The starting design is an 86-residue minibinder set against a bacterial AP2/ERF domain-containing protein. Structures and binding effects here are all computational calls on a modelled interface, not measurements.

Target: MAYRLKYRTKDRSTDYFFSFEQKGREWRAYIEWQPSYNNRATDAHSTHRRSDGNRKYVCWNHPLKSLEEAKKVAALWADNTQKYIRTGQKF

Starting design: QSYWTIDLNELPGLPASELEAVAERLARAAGADVDDARRFFRGVSDEEAFDAFFAFLPSLHSRYPGMDLDESDRILREAIRRARAR

In silico complex, binder last:
Amino acid sequence: MAYRLKYRTKDRSTDYFFSFEQKGREWRAYIEWQPSYNNRATDAHSTHRRSDGNRKYVCWNHPLKSLEEAKKVAALWADNTQKYIRTGQKF
Amino acid sequence: QSYWTIDLNELPGLPASELEAVAERLARAAGADVDDARRFFRGVSDEEAFDAFFAFLPSLHSRYPGMDLDESDRILREAIRRARAR
């Protein structure tokens, strides 16, 4: 079952769209829509994303063990991503 | 519901006709062509309606990046309130 969320970044500039899915013992925050990276590097390490076929999901420094944890991490990822797009500051 | 997030999982309770009406309101608020919203719902059953709606939302953000995000939120939150009241 997929849980779908719209998140407004803290800088209030944009929304991000996520689908949260349980995969075994972990949860994944699939990135359904995000703003363009424009001229910023888009590789997995720079952007903290992993691929699952044509879909990408948030890659964090620990497994996501609950829906609520996945929502918090997706929000952090979105805010960091928006700062990266705006400034080039990697996270 | 937190100030920064809208949980969309309450919307599957609405039939296709009501979700399409919400999409049309969102399109009008963004300054979009209402026919863009209608196309997402062509031949869509009540069971498929939420998937169509969730495909529509990001497409609106892509095409109209200057849209009024607060008005969009108001429309979405009203639709969620209606779904809860069913």

Binder residues W4, I6 and L8 form backbone hydrogen bonds with target R8, K6 and R4, extending the target's sheet. The binder's fourth helix covers target R4, F17 and W33, while its fifth brings acidic side chains to target K6, R8 and R12. All substitutions are in the binder, each made on the running best, initially the starting design.

## Design 1

Problem: How does L69->N look for binding?

Solution: Poor; predicted binding deteriorates sharply. Leucine, in the fifth helix, rests against target R8 and T14. Asparagine keeps the backbone hydrogen bond to R8 but loses T14, and binder W4 leaves target R12. A small polar group probably covers this patch less well.

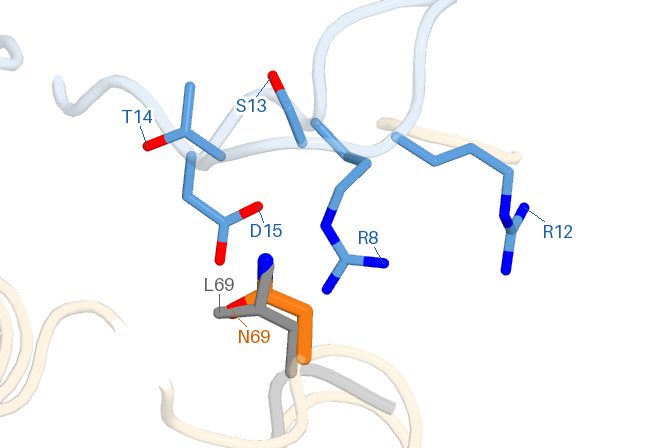
L69->N near target R8 and T14, with the old side chain gray, the new one orange and target residues blue. Only one of the repeated predictions is pictured each time, with dashes for its possible hydrogen bonds; only those that persist from model to model count as bonds in the text.

## Design 2

Problem: Is binding enhanced by F50->K?

Solution: No, it is predicted to diminish. The fourth-helix phenylalanine lies against target R4, which lysine hardly reaches. An aromatic ring suits arginine, whereas another positive charge may repel it. Binder W4's backbone bond to target R8 and binder D7's salt bridge to target K71 also disappear.

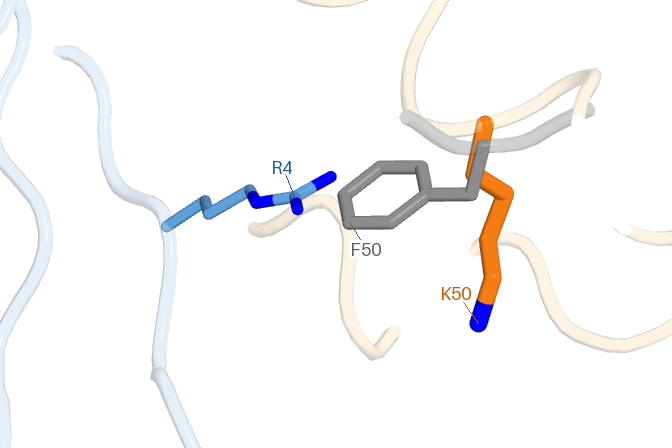
F50->K beside target R4.

## Design 3

Problem: Do T5->K and L57->S together improve, impair or maintain binding?

Solution: They likely impair it, by prediction. On the binder's strand, lysine retains threonine's contact with target L5 and adds target Y7. In the fourth helix, serine gives up most of leucine's contact with target F17. Losing that nonpolar cover may be the cost, though neither substitution is tested alone.

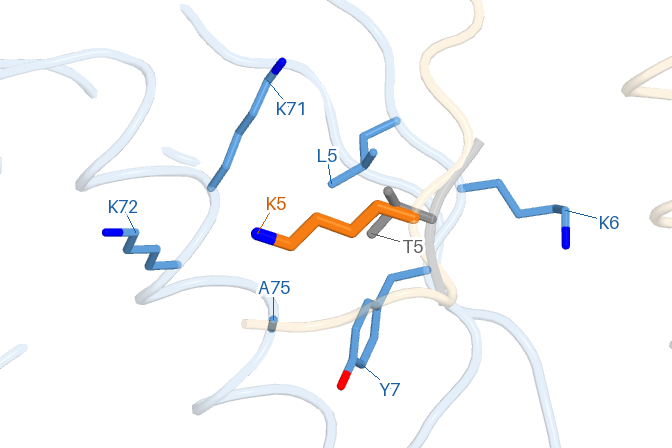
T5->K near target L5, Y7 and K71.

## Design 4

Problem: How do L69->M and D73->N look for binding?

Solution: Poor; computed binding falls steeply. Methionine keeps leucine's contacts and extends to target S13 and D15. One turn along the helix, however, asparagine trades aspartate's salt bridges with target K6 and R8 for a hydrogen bond to K6. The lost charge plausibly outweighs the wider contact.

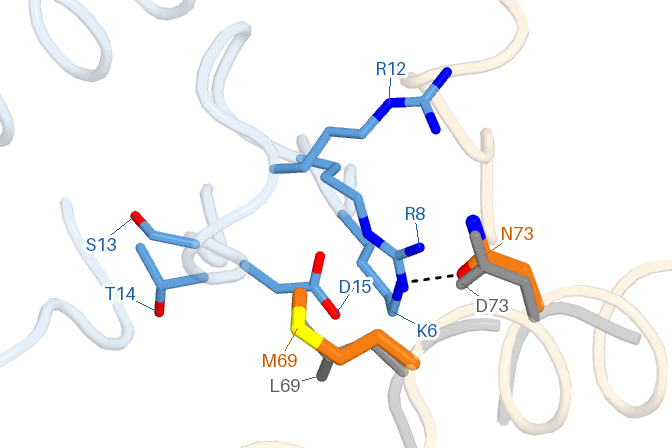
L69->M and D73->N near target K6, R8, T14 and D15.

## Design 5

Problem: Is binding enhanced by L8->V with L57->N?

Solution: No, it is predicted to be greatly diminished. Valine, just past the binder's strand, keeps the backbone bond and contact with target R4, and asparagine still meets target F17. Binder D7 loses its salt bridge to target K71. The largely preserved contacts explain little, though a polar amide may suit F17 less than leucine does.

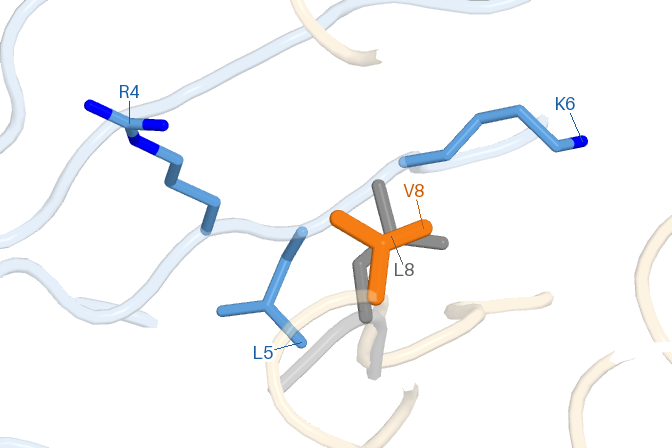
L8->V beside target R4, L5 and K6.

## Design 6

Problem: Do L69->Y and D73->Q improve, impair or maintain binding?

Solution: The prediction is that they impair it. Tyrosine keeps target T14 and the backbone bond to target R8, but no longer lies against R8. Glutamine hydrogen-bonds to target K6, replacing aspartate's salt bridges. Fresh contacts from binder W4 and L8 do not compensate, again suggesting that charge at position 73 matters.

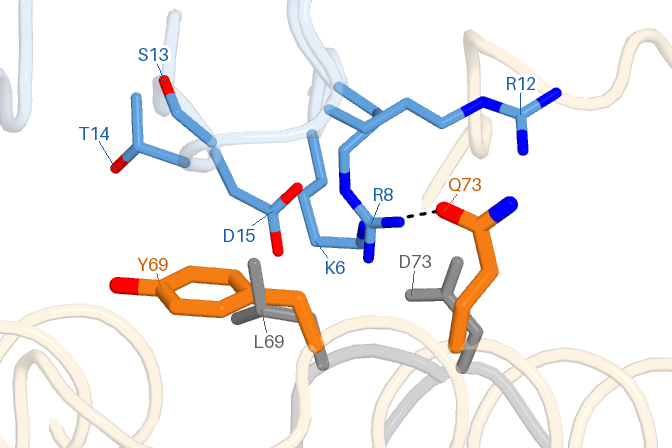
L69->Y and D73->Q near target K6, R8 and T14.

## Design 7

Problem: How does L57->E look for binding?

Solution: Poor; modelled binding deteriorates severely. Glutamate still touches target F17 and gains a salt bridge to target K6, but binder W4, D7 and L8 lose contacts with target R12, K71 and R4, respectively. Burying a charge beside F17 probably costs more than the bridge returns. Every polar replacement here so far belongs to a weaker prediction.

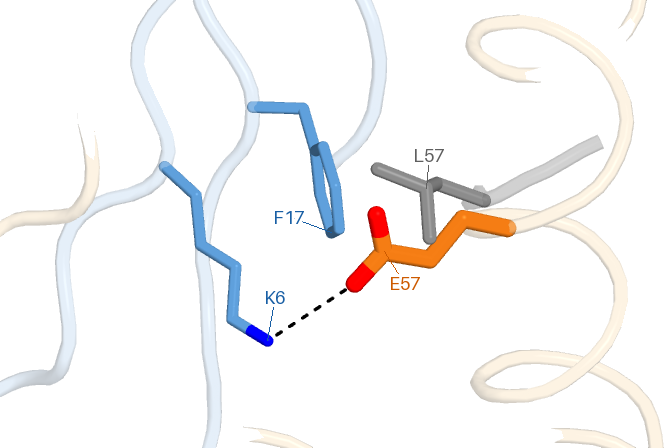
L57->E beside target K6 and F17.

## Design 8

Problem: Is binding enhanced by L69->V?

Solution: No, predicted binding is much diminished. Like asparagine, valine holds target R8 but loses target T14. Being nonpolar is apparently not enough: the position seems to need leucine's reach, and valine is also less comfortable in a helix.

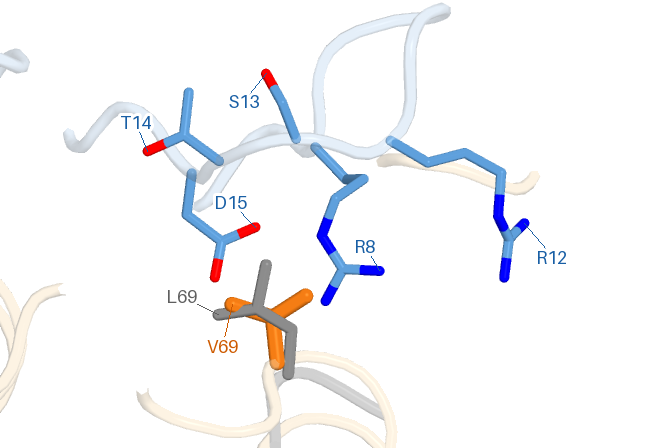
L69->V near target R8 and T14.

## Design 9

Problem: Do D7->E and H61->Y improve, impair or maintain binding?

Solution: They are predicted to improve it, and both enter the running best. Glutamate preserves the strand's salt bridge to target K71. In the fourth helix, tyrosine keeps histidine's contacts with target D15, F17 and W33 and adds a hydrogen bond to D15. A ring tipped with a hydroxyl plausibly suits this aromatic and acidic patch, though the credit cannot be divided.

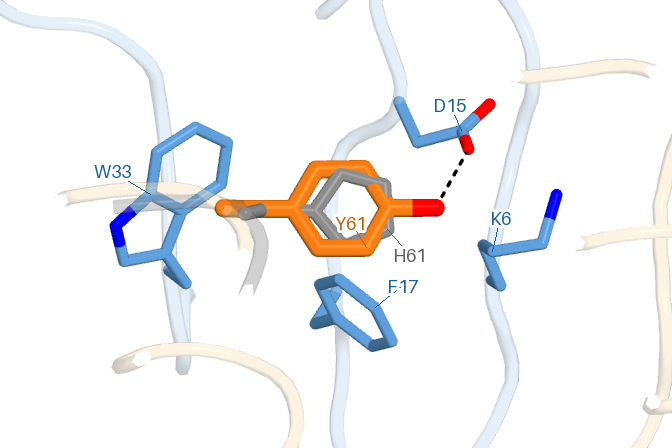
H61->Y among target D15, F17 and W33.

## Design 10

Problem: How do E7->Y and N9->K look for binding?

Solution: Poor; computed binding deteriorates. Tyrosine exchanges the salt bridge to target K71 for contact with target Y3 and L5. Asparagine 9 touches target Y3 and hydrogen-bonds to the backbone of target R4, whereas lysine only grazes R4. Either loss could matter, and lysine also brings like charge toward that arginine.

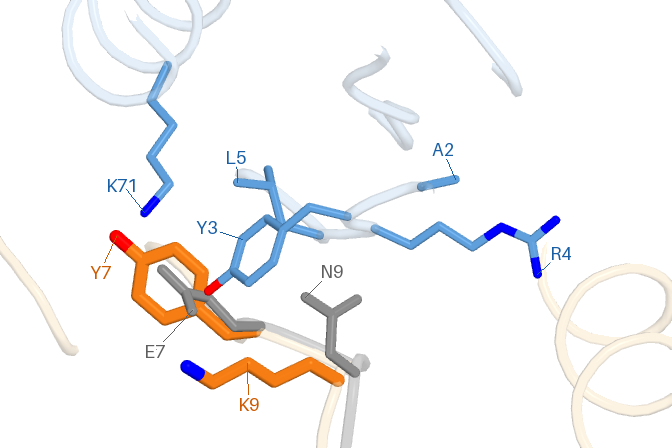
E7->Y and N9->K near target Y3, R4, L5 and K71.

## Design 11

Problem: Is binding enhanced by Y3->L?

Solution: No, it is essentially unaltered in the prediction. Neither side chain at this binder loop position makes lasting contact with the target. Binder N9 gains a hydrogen bond to the backbone of target A2, without evident benefit, and the running best keeps tyrosine.

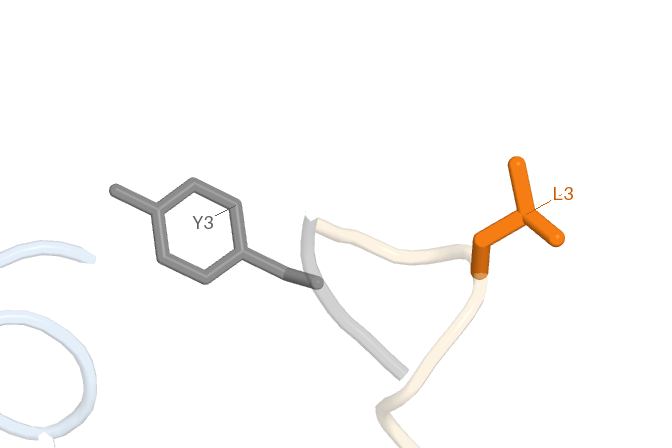
Y3->L, with the old binder overlaid on the new pose and no target residue near enough to draw.

## Design 12

Problem: Does W4->R improve, impair or maintain binding?

Solution: It likely improves predicted binding, and is carried forward. In the loop before the binder's strand, tryptophan touches only target R8. Arginine keeps that contact and its backbone pairing, reaches target K10, hydrogen-bonds to target Y7 and the R8 backbone, and forms a salt bridge with target D79. Its length and polar tip seem to recruit partners that tryptophan misses.

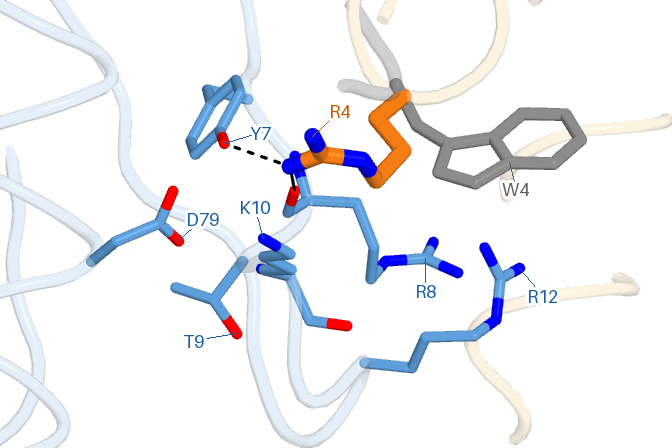
W4->R among target Y7, R8, K10 and D79.

## Design 13

Problem: How do I6->W and Y61->F look for binding?

Solution: Poor; expected binding drops heavily. On the strand, tryptophan keeps isoleucine's hold on target K6 and also meets target R8, while binder D70 loses its salt bridge to R8. Phenylalanine keeps the ring contacts but cannot hydrogen-bond to target D15, and binder S62's bond to target W33 goes too. Crowding near R8, the missing hydroxyl or both may be responsible.

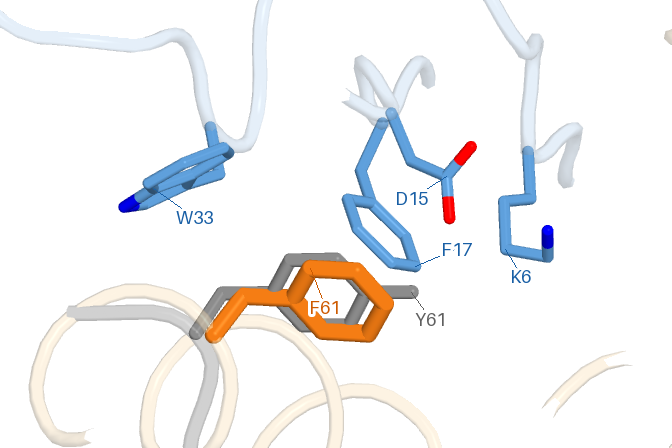
Y61->F among target D15, F17 and W33.

## Design 14

Problem: Is binding enhanced by P12->A with P58->L?

Solution: Yes, it is predicted to be enhanced, and both join the running best. Position 12, in the first helix, has no lasting target contact either way. At 58, proline touches target W33, whereas leucine lies against target F17 and E32. Binder L8 also reaches F17. Better cover of that ring may help, as may removing prolines from helices.

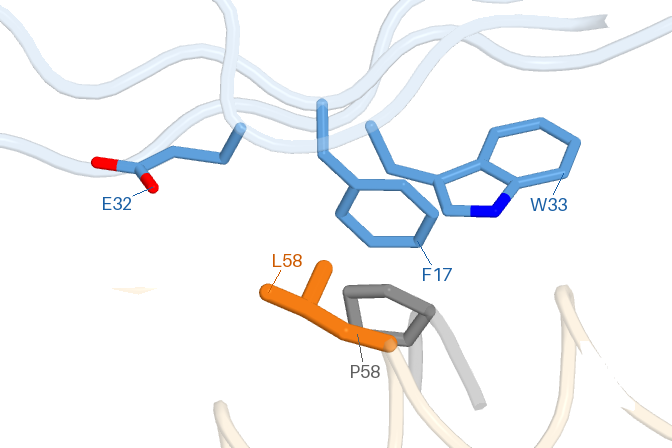
P58->L near target F17, E32 and W33.

## Design 15

Problem: Do R4->F and Y61->H improve, impair or maintain binding?

Solution: They likely maintain computed binding, and the running best stands. Phenylalanine loses arginine's hydrogen bond to target Y7 but spreads along target Y7 through K10. Histidine keeps target F17 and W33 while losing target D15, and binder Y3 gains a hydrogen bond to target R8. Gains may offset losses, so neither lost bond appears indispensable.

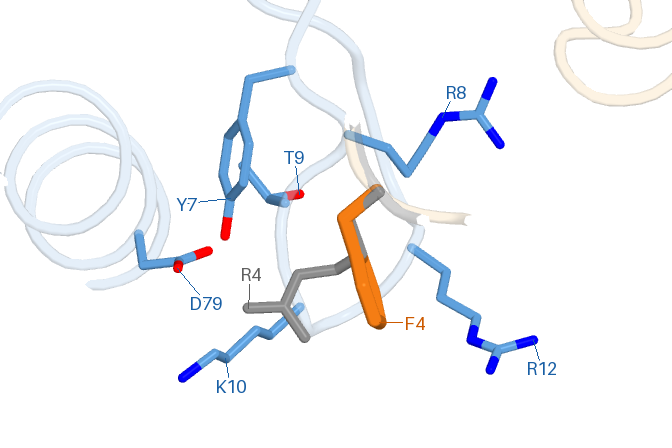
R4->F beside target Y7, R8, T9 and K10.

## Design 16

Problem: How does L8->E look for binding?

Solution: Poor; predicted binding deteriorates drastically. Glutamate keeps the backbone bond and contact with target R4, but trades target F17 for target L5 and forms no salt bridge. As at binder position 57, an acid seems ill suited to the nonpolar surroundings of F17.

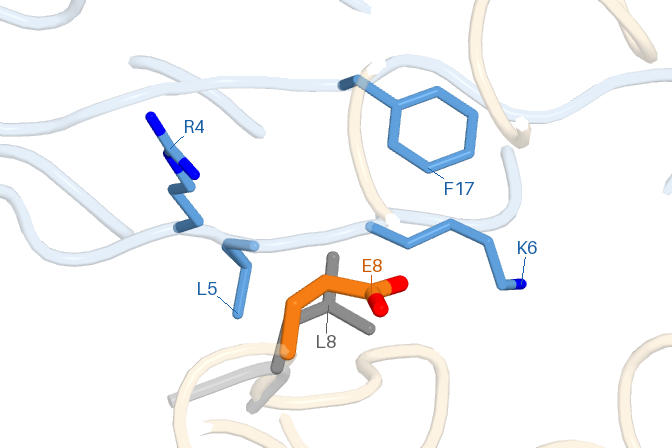
L8->E near target R4, L5 and F17.

## Design 17

Problem: Is binding enhanced by E7->W?

Solution: No, modelled binding is essentially unaltered, so glutamate stays. Tryptophan gives up the salt bridge to target K71 but spreads across target Y3, R4, L5, F20, L67 and K71. Broad contact apparently makes up for the charge pair. This hints that N9->K contributes to the decline in design 10.

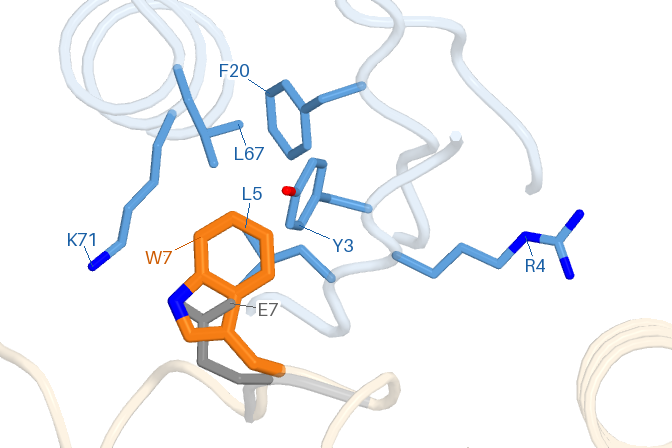
E7->W among target Y3, L5, F20, L67 and K71.

## Design 18

Problem: Do Y3->E and L8->F improve, impair or maintain binding?

Solution: They are predicted to maintain it, and neither is kept. Glutamate gives the previously unengaged loop position a salt bridge to target R12. Phenylalanine retains leucine's contacts with target R4 and F17 and adds target L5 and K6. Binder T5 and L76 lose target Y7 and K6, respectively, perhaps cancelling those gains.

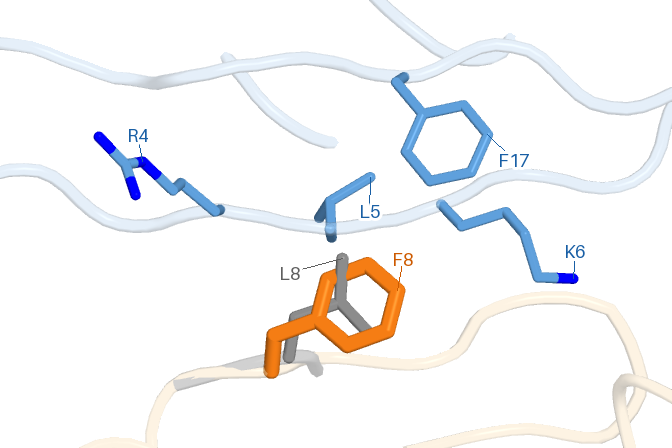
L8->F among target R4, L5, K6 and F17.

## The overall best

Design 14 is the best, carrying W4->R, D7->E, P12->A, P58->L and H61->Y. Its modelled interface is confident, and its predicted binding is far better than the starting design's.

Final design: QSYRTIELNELAGLPASELEAVAERLARAAGADVDDARRFFRGVSDEEAFDAFFAFLLSLYSRYPGMDLDESDRILREAIRRARAR

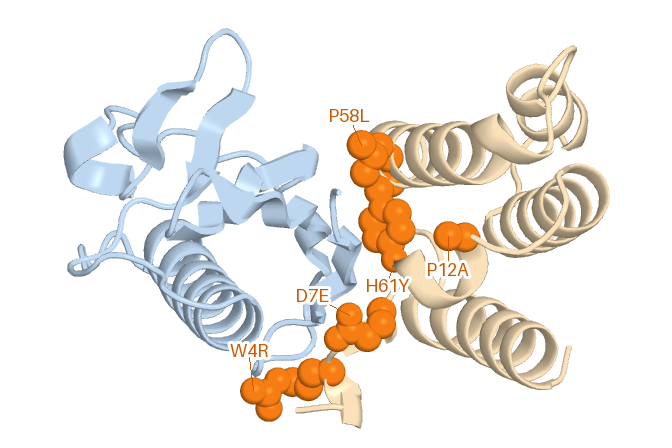
The final complex, with the target pale blue, the binder pale orange and side chains that differ from the start as orange spheres.

## What this target wants

The predictions favor a binder whose positions 4, 6 and 8 pair with the target's strand through the backbone. Arginine does better than tryptophan at 4, although its salt bridge to target D79 is absent from the final model. Position 7 accepts an acid facing target K71 or a broad tryptophan, and asparagine at 9 supplies hydrogen bonds to the target's backbone.

Around target F17, they favor nonpolar cover from binder L8, F54, L57 and L58, with Y61 reaching target D15 and W33. Target R4 is met by binder F50 and D51. In the fifth helix, they favor leucine at 69 spanning target R8 and T14, with acidic D70 and D73 facing the target's basic residues.

They disfavor acids at binder 8 and 57, lysine at 50 and shorter side chains at 69. Paired substitutions also caution against neutralizing 73, enlarging 6 or placing lysine at 9. Extra contacts alone do not reliably improve predicted binding.